Q: The target is a DUF2520 domain-containing protein from Mycobacteriales: RWLPDTPVVPPPDVAAGAELLLLAVPDSELAGLVSGLAATSSVRPGTIVVHTSGANGVGILEPLTQDGCIPLAIHPAMTFTGSDEDISRLPDTCFGITAADEVGYAIGQSLVLEMGGEPFCVREEARVLYHAALAHAGNHLVTVLADALEALRAALRGSELLGQQSVDDHPGGIAERIV

The starting nanobody, numbered sequentially, is: QVQLVESGGGLVQAGGSLRLSCAVSGRTYGISAVGWFRQAPGKEREFVATIGWILGNTLYADSVKGRFTISRDTAKNMVFLQMNSLKIEDTALYYCAVAEGVSRDRLRKPDSWDYWGQGTQVTVSS

The predicted pose of the binder on its target:
């Protein structure tokens, strides 16, 4: 080190006078990480603590909340248009926010908006249902598409030359383009 | 409520510099961005620059990019606009504003902002 009078540039602020700690770990490791941080007093009071689990609200952060941290659960969900549009029309990432109170929610909303996401509220008691709904949609979307493709292929099977004809516009791809 | 007090305006020669300040006070949780807008006589209020309240991400109008720098002193809840290489067309009434719950893609639109200061006049002479 050879810089005797180098000016100290402070880090960019994350929040007005508060630190931000992001816990982006697998669900199975989250509780242990929280307990470890609390046991070592590694997180200062007033720190905004965010985890990204879909299945958990802020209750899992209780050991840190007791030390004066502001807990947030912010889950990146698939962008949802709410319409009949296909997957290619998923414009923005939606983030499910759970907070302990109105102040926490306002902070979480501002964070998501600054990142360019779209925030929505998920209450603590709804986290299990929220997670189950996303798992249900993900599991069944693939099944529905596969079933539709199989049925369309069966309906088209009488055209024995589809996969062997070079004159077709979309041989072998017609069912996939419809679905 | 949120209160905004601008300062630092004045008369400056073309090519000169000026630094505007905005003191943000009152309830500051829920603020997503602080920004600067300007309005020349007979024109609509136009976006100049914003800084995100939590992450500090910045956004600039093309007309000022490279000449203006928005920054913030978090200990004092102050937001600054450093204006360099000023041009006559930068003459305007400059407003500090606060946005609450406004997405990043709407920050360029004045009607998306919730609280406004009274403005500070910047006059650039040739």
């Amino acid at each position: 080190r050879w810089l005797p009078d180098t000016p100290v540039v402070p880090p960019p602020d994350v929040a007005a006078g508060a630190e931000l700690l992001l816990l982006a770990v697998p669900d199975s490791e989250l509780a242990g990480l929280v307990s470890g941080l609390a046991a070592t007093s590694s997180v200062r009071p007033g720190t905004i603590v965010v985890h990204t689990s879909g299945a958990n609200g802020v209750g899992i952060l209780e050991p840190l909340t007791q030390d004066g941290c502001i807990p947030l659960a912010i889950h990146p969900a698939m962008t949802f248009t709410g319409s009949d549009e296909d997957i290619s029309r998923l414009p923005d990432t939606c983030f499910g926010i759970t907070a302990a109170d109105e102040v926490g929610y306002a902070i979480g909303q501002s964070l998501v908006l600054e990142m360019g996401g779209e925030p929505f509220c998920v209450r603590e008691e709804a986290r299990v249902l929220y997670h189950a709904a996303l798992a249900h949609a993900g599991n069944h979307l693939v099944t529905v598409l596969a079933d539709a493709l199989e049925a369309l292929r069966a309906a088209l099977r009488g055209s024995e030359l589809l996969g062997q004809q070079s004159v077709d516009d979309h041989p072998g791809g017609i069912a996939e383009r419809i679905v | 409520q949120v209160q905004l007090v601008e300062s630092g305006g004045g008369l400056v020669q073309a090519g000169g510099s000026l630094r505007l300040s905005c003191a943000v006070s009152g309830r500051t949780y829920g603020i997503s961005a602080v920004g600067w807008f300007r309005q020349a006589p007979g024109k609509e209020r136009e976006f100049v620059a914003t800084i995100g309240w939590i992450l500090g991400n910045t956004l600039y109008a093309d007309s000022v990019k490279g000449r203006f720098t928005i920054s913030r002193d978090t200990a004092k809840n102050m937001v600054f606009l450093q204006m360099n290489s000023l041009k006559i067309e930068d003459t305007a009434l400059y407003y500090c504003a606060v946005a609450e719950g406004v997405s990043r893609d709407r920050l360029r639109k004045p009607d998306s902002w919730d609280y406004w200061g009274q403005g500070t006049q910047v006059t650039v002479s040739s």

A: All structures and effects here are computed predictions, with no experimental confirmation.

Q: The first design combines S32→K in the binder's CDR1 with W53→M in CDR2. S32 rests against target S110, while W53 touches target A16 and hydrogen-bonds through its backbone to target E114. Is the predicted effect on affinity enhancing, neutral or detrimental?

A: Strongly detrimental. No reliable binding pose emerges, and either mutation could be responsible. The starting design remains the current lead.

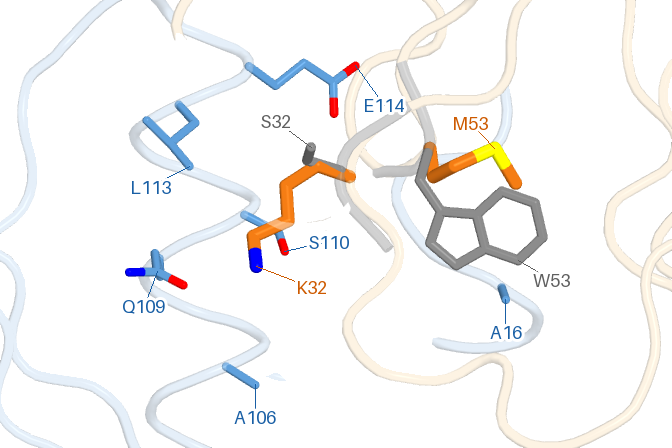
S32→K and W53→M overlaid on the earlier pose near target A16, S110 and E114, with old side chains gray, new ones orange and target residues blue. Only one of the repeated predictions is pictured each time, with dashes for its possible hydrogen bonds; some don't hold up in repeat predictions, and the text doesn't count them.

Q: Binder N57 makes a backbone hydrogen bond to target E114, and S103 in CDR3 grazes target L113. Is N57→T with S103→P predicted to bind worse?

A: No, better, and it becomes the current lead. T57 keeps the backbone bond and adds another hydrogen bond and packing against E114. P103 settles against L113, though binder G30 loses its bond to target S110. A hydroxyl suits a carboxylate and a proline ring suits leucine, so either may help.

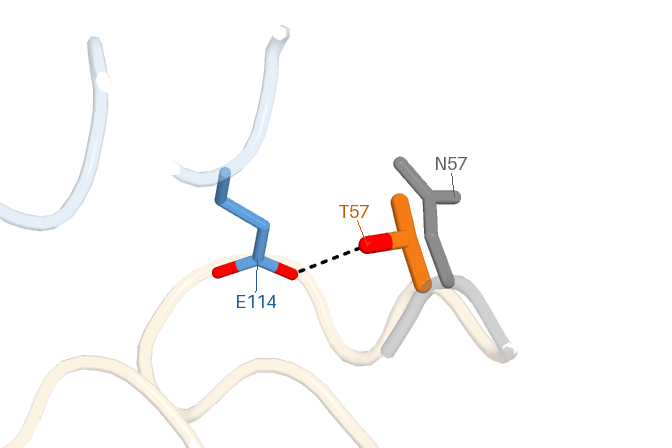
N57→T beside target E114.

Q: Is S32→V alone, replacing the binder serine against target S110, predicted to give the better binder?

A: Yes, and it is carried forward. V32 touches target S110, L113 and E114, binder G30 regains its bond to S110, and binder I54 packs against target I107. The small nonpolar branch probably fits this helix face more snugly.

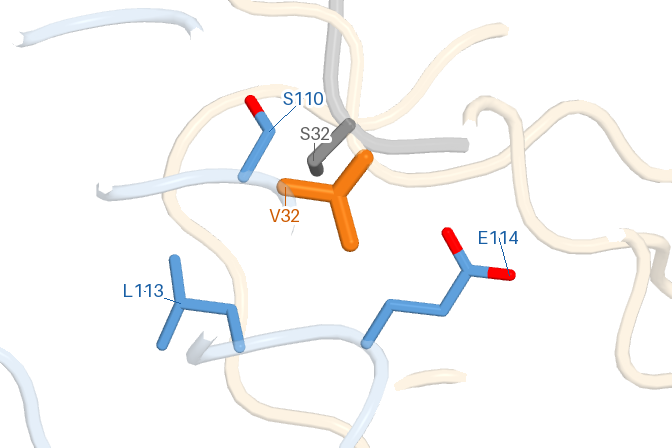
S32→V with target S110, L113 and E114.

Q: Binder Y29 lies against target V103 and A106, and G52 in CDR2 brushes target E114. How would you classify the predicted effect of Y29→L with G52→S?

A: Strongly detrimental, with no dependable pose. Losing the ring or crowding position 52 could each explain it.

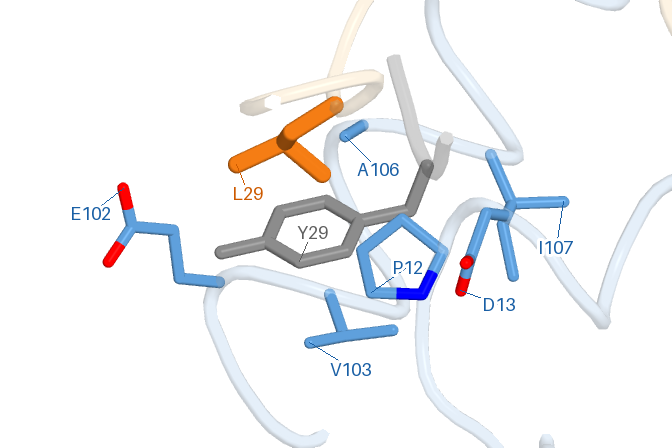
Y29→L near target V103, A106 and I107.

Q: Is Y29→K alone, at that same contact, expected to bind worse than the current lead?

A: Yes, far worse, again without a convincing pose. A flexible, charged lysine is probably a poor substitute for a ring covering nonpolar target V103 and A106.

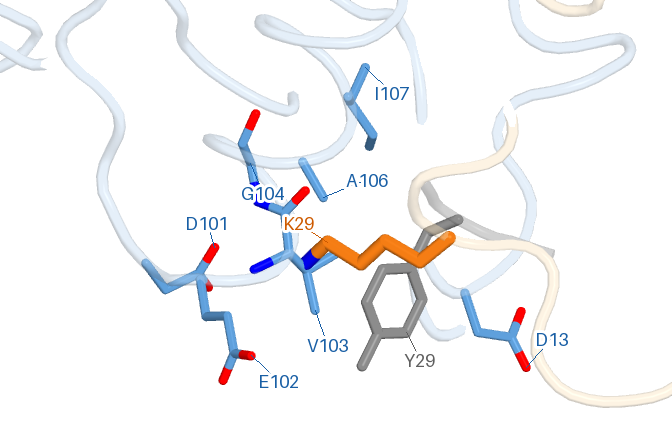
Y29→K overlaid on the earlier pose near target V103 and A106.

Q: Binder G52 skims target E114, and G56 bonds to it through the backbone. Is G52→Y with G56→K predicted to bind better?

A: No, much worse. Y52 packs against E114, but K56 hardly reaches it. Binder W53 loses its bond to E114, and I54 its contact with target S110. The added bulk may distort the loop around the glutamate.

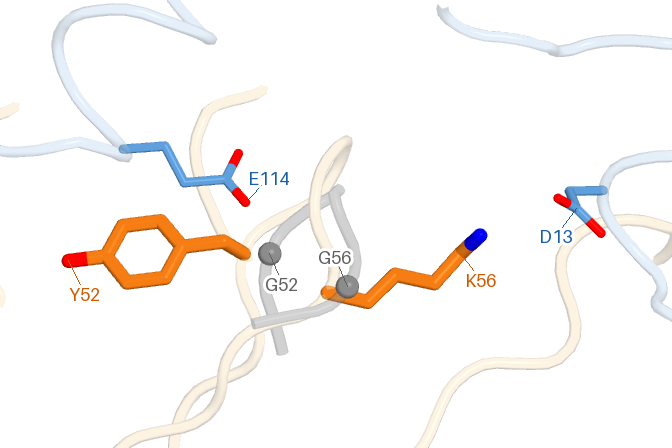
G52→Y and G56→K near target D13 and E114.

Q: How do G52→T and G56→I, at those same glycines, affect predicted affinity?

A: The effect is about neutral, so the current lead stays. T52 hydrogen-bonds to target E114 and packs against it, as binder I54 now also packs there. However, I56 makes no lasting contact, binder W53 and T57 lose their backbone bonds to E114, and I54 leaves target I107. The gains may offset the losses.

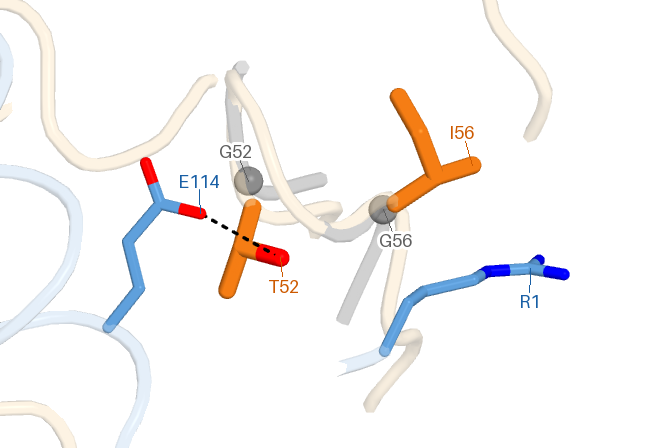
G52→T and G56→I with target R1 and E114.

Q: Binder G30 and I31 in CDR1 both make backbone hydrogen bonds to target S110. Is G30→Y with I31→V predicted to bind worse?

A: Yes, worse. Y30 packs against target A106, but both bonds disappear and V31 only grazes S110. A new backbone bond from binder Y29 to S110 apparently cannot compensate.

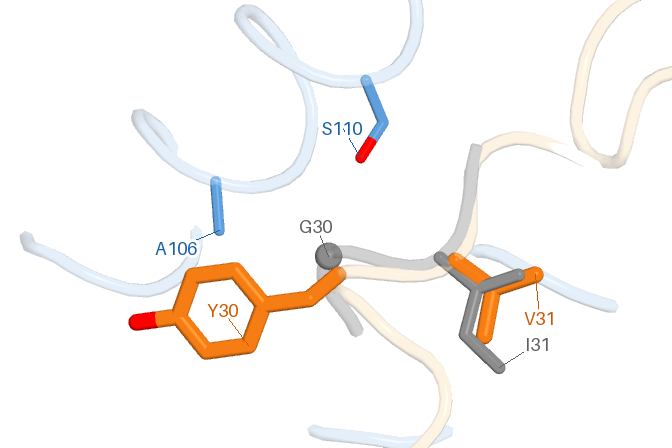
G30→Y and I31→V beside target A106 and S110.

Q: Is G30→V alone, at that link to target S110, predicted to be the better binder?

A: No, far worse, and no trustworthy pose is found. The loop may need a backbone shape that glycine adopts easily and branched valine resists.

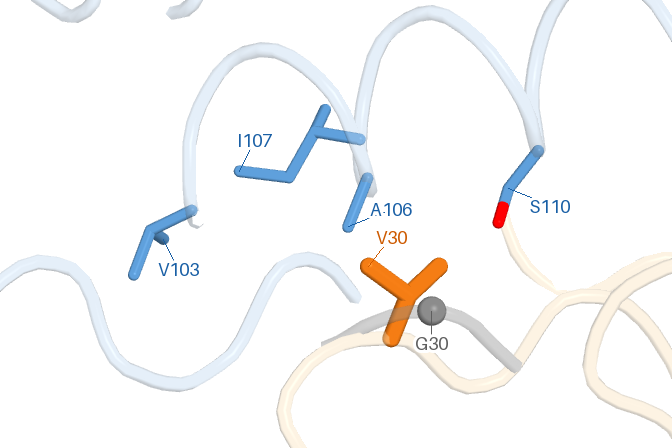
G30→V overlaid on the earlier pose near target A106, I107 and S110.

Q: And G30→Y by itself: enhancing, neutral or detrimental in the prediction?

A: Detrimental, though less so than valine. Y30 touches target A106 and hydrogen-bonds to target E102, and binder T28 bonds to the backbone of target P12. Yet position 30 again loses its bond to S110, suggesting that glycine's backbone geometry matters more than added contacts.

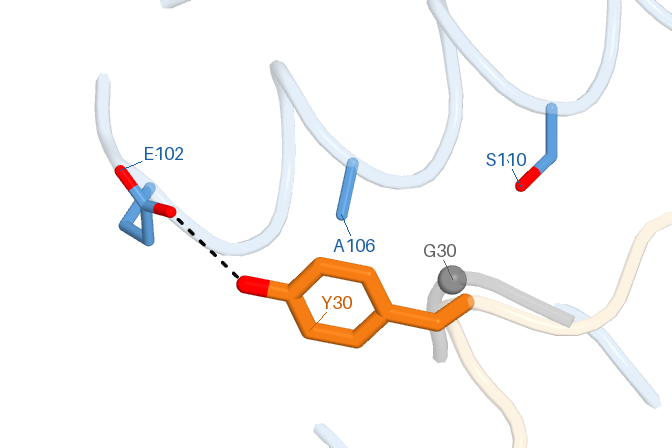
G30→Y with target E102, A106 and S110.

Q: Binder I31 bonds to target S110, and G101 in CDR3 lightly touches target L113. Is I31→P with G101→H expected to bind worse?

A: Yes, far worse. The binder shifts, with P31 against target V14 and H101 merely brushing target A106, Q109 and L113. Proline lacks a backbone NH, which may explain the missing S110 bond, but histidine could also contribute to the decline.

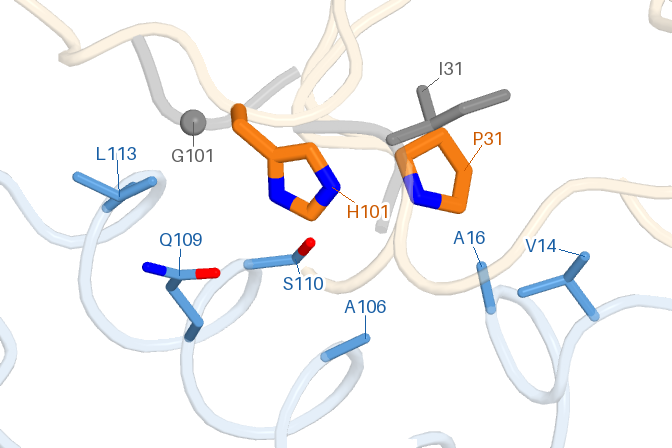
I31→P and G101→H near target V14, S110 and L113.

Q: Is G52→N alone, at the binder glycine skimming target E114, predicted to bind better?

A: No, far worse, with no reliable pose. Space here may be tight, although threonine is tolerated alongside I56, so size alone does not explain it.

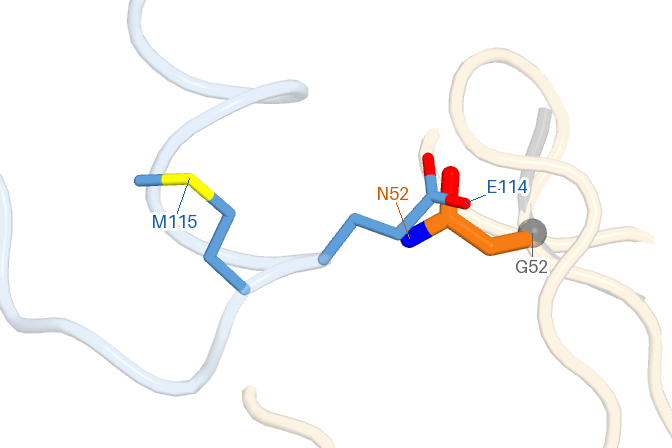
G52→N overlaid on the earlier pose near target E114 and M115.

Q: Binder T28 in CDR1 grazes target D13 and A15, while G56 bonds to target E114. How would you classify the predicted effect of T28→P with G56→R?

A: Detrimental. P28 still grazes D13 and R56 keeps the backbone bond, but the pose moves and binder T57 loses both hydrogen bonds to E114. That loss may account for the result, whichever mutation causes it.

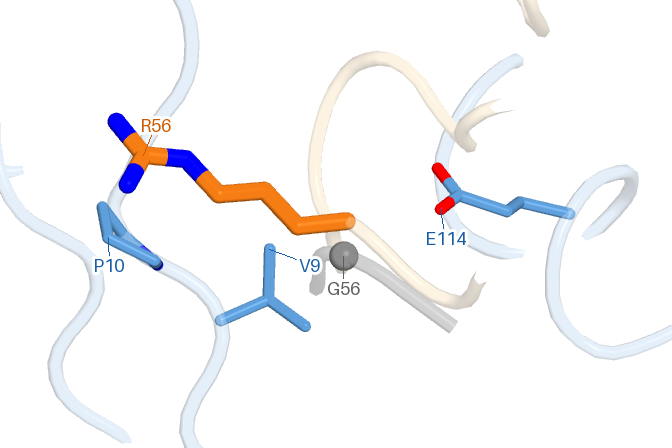
G56→R near target V9, P10 and E114.

Q: Is G52→K with G56→K, replacing both binder glycines at target E114, predicted to bind worse?

A: Yes, much worse. In a shifted pose, K52 packs against E114 and bonds to its backbone, while K56 brushes target E19. Binder framework residue T74 gains contact with E19 and binder I54 with E114, but I54 leaves target I107 and S110, and binder W53 loses its E114 bond. Opposite charge seems no substitute for the loop's fit.

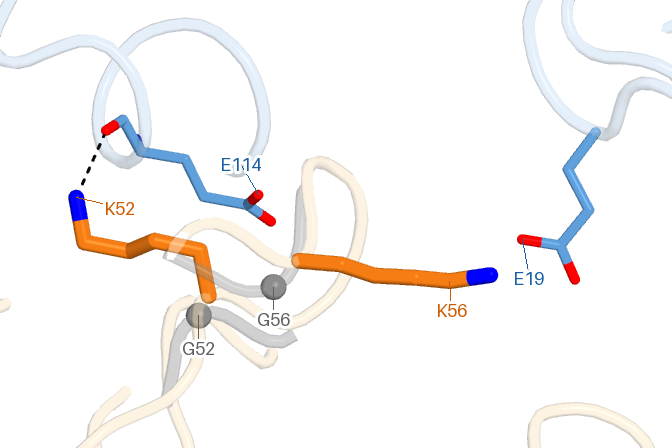
G52→K and G56→K with target E19 and E114.

Q: In CDR2, binder W53 touches target A16, L55 touches target L111 and E114, and both make backbone bonds to E114. Is W53→M with L55→Y predicted to be the better binder?

A: No, far worse, with no credible pose. Both designs containing M53 fare this way, which casts suspicion on losing the tryptophan, but neither isolates it.

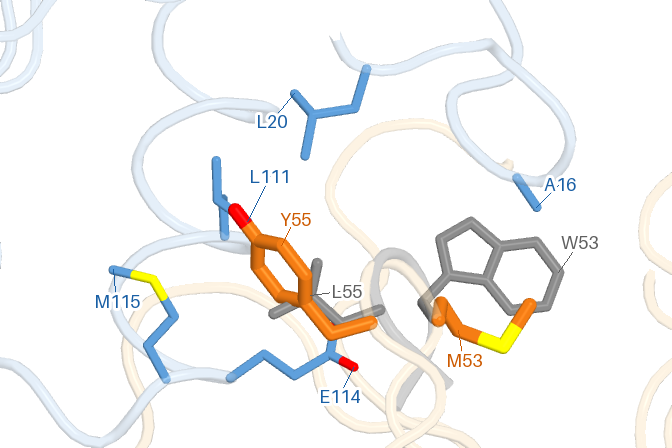
W53→M and L55→Y overlaid on the earlier pose near target A16, L111 and E114.

Q: In CDR3, binder R104 rests against target G116, and D105 has no stable target contact. Is the predicted effect of R104→W with D105→N enhancing, neutral or detrimental?

A: Enhancing, and both are kept. W104 forms a backbone-to-backbone hydrogen bond with target L113 and packs against target E114, where binder T57 also gains packing. N105 still makes no steady contact. The tryptophan plausibly anchors CDR3 at the helix end, though the mutations are not tested separately.

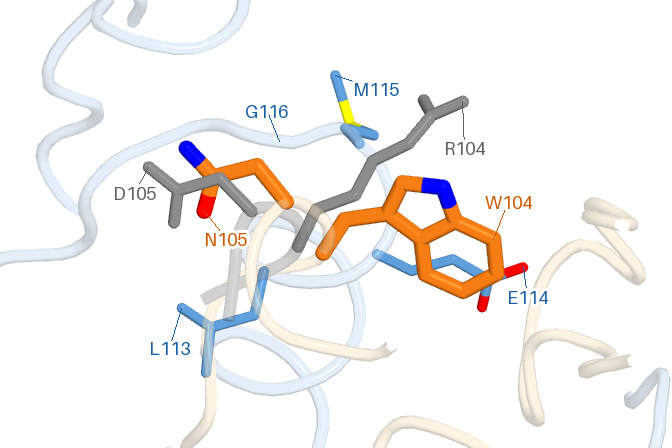
R104→W and D105→N near target L113, E114 and G116.

Q: Which design is best overall?

A: The one carrying S32→V, N57→T, S103→P, R104→W and D105→N. It is predicted to bind far better than the start, with moderate confidence in its interface.

Its sequence is: QVQLVESGGGLVQAGGSLRLSCAVSGRTYGIVAVGWFRQAPGKEREFVATIGWILGTTLYADSVKGRFTISRDTAKNMVFLQMNSLKIEDTALYYCAVAEGVPWNRLRKPDSWDYWGQGTQVTVSS

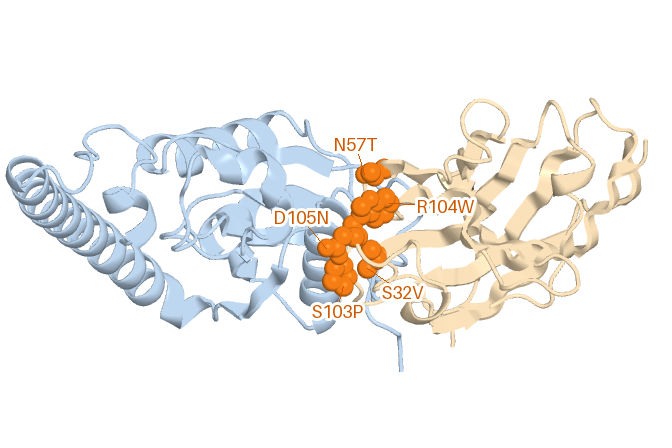
The final complex, with the target pale blue, the binder pale orange and changed side chains as orange spheres.

Q: What does this target want from a binder?

A: The predictions favor a close fit along the target's helical surface from V103 to E114. Target E114 takes backbone hydrogen bonds from binder residues 53 to 57, with threonine at 57 adding another bond. Target S110 takes backbone bonds from binder G30 and I31.

Nonpolar packing surrounds these anchors: binder Y29 on target V103 and A106, W53 on target A16, and I54 and L55 around target L111. Compact V32 and P103 suit target L113, with aromatic W104 against E114.

The predictions favor keeping the binder's glycines at 30, 52 and 56, although T52 with I56 is tolerated. They disfavor lysine at 29, valine or tyrosine at 30, asparagine at 52, and combinations that put long, positive side chains on CDR2 near target E114.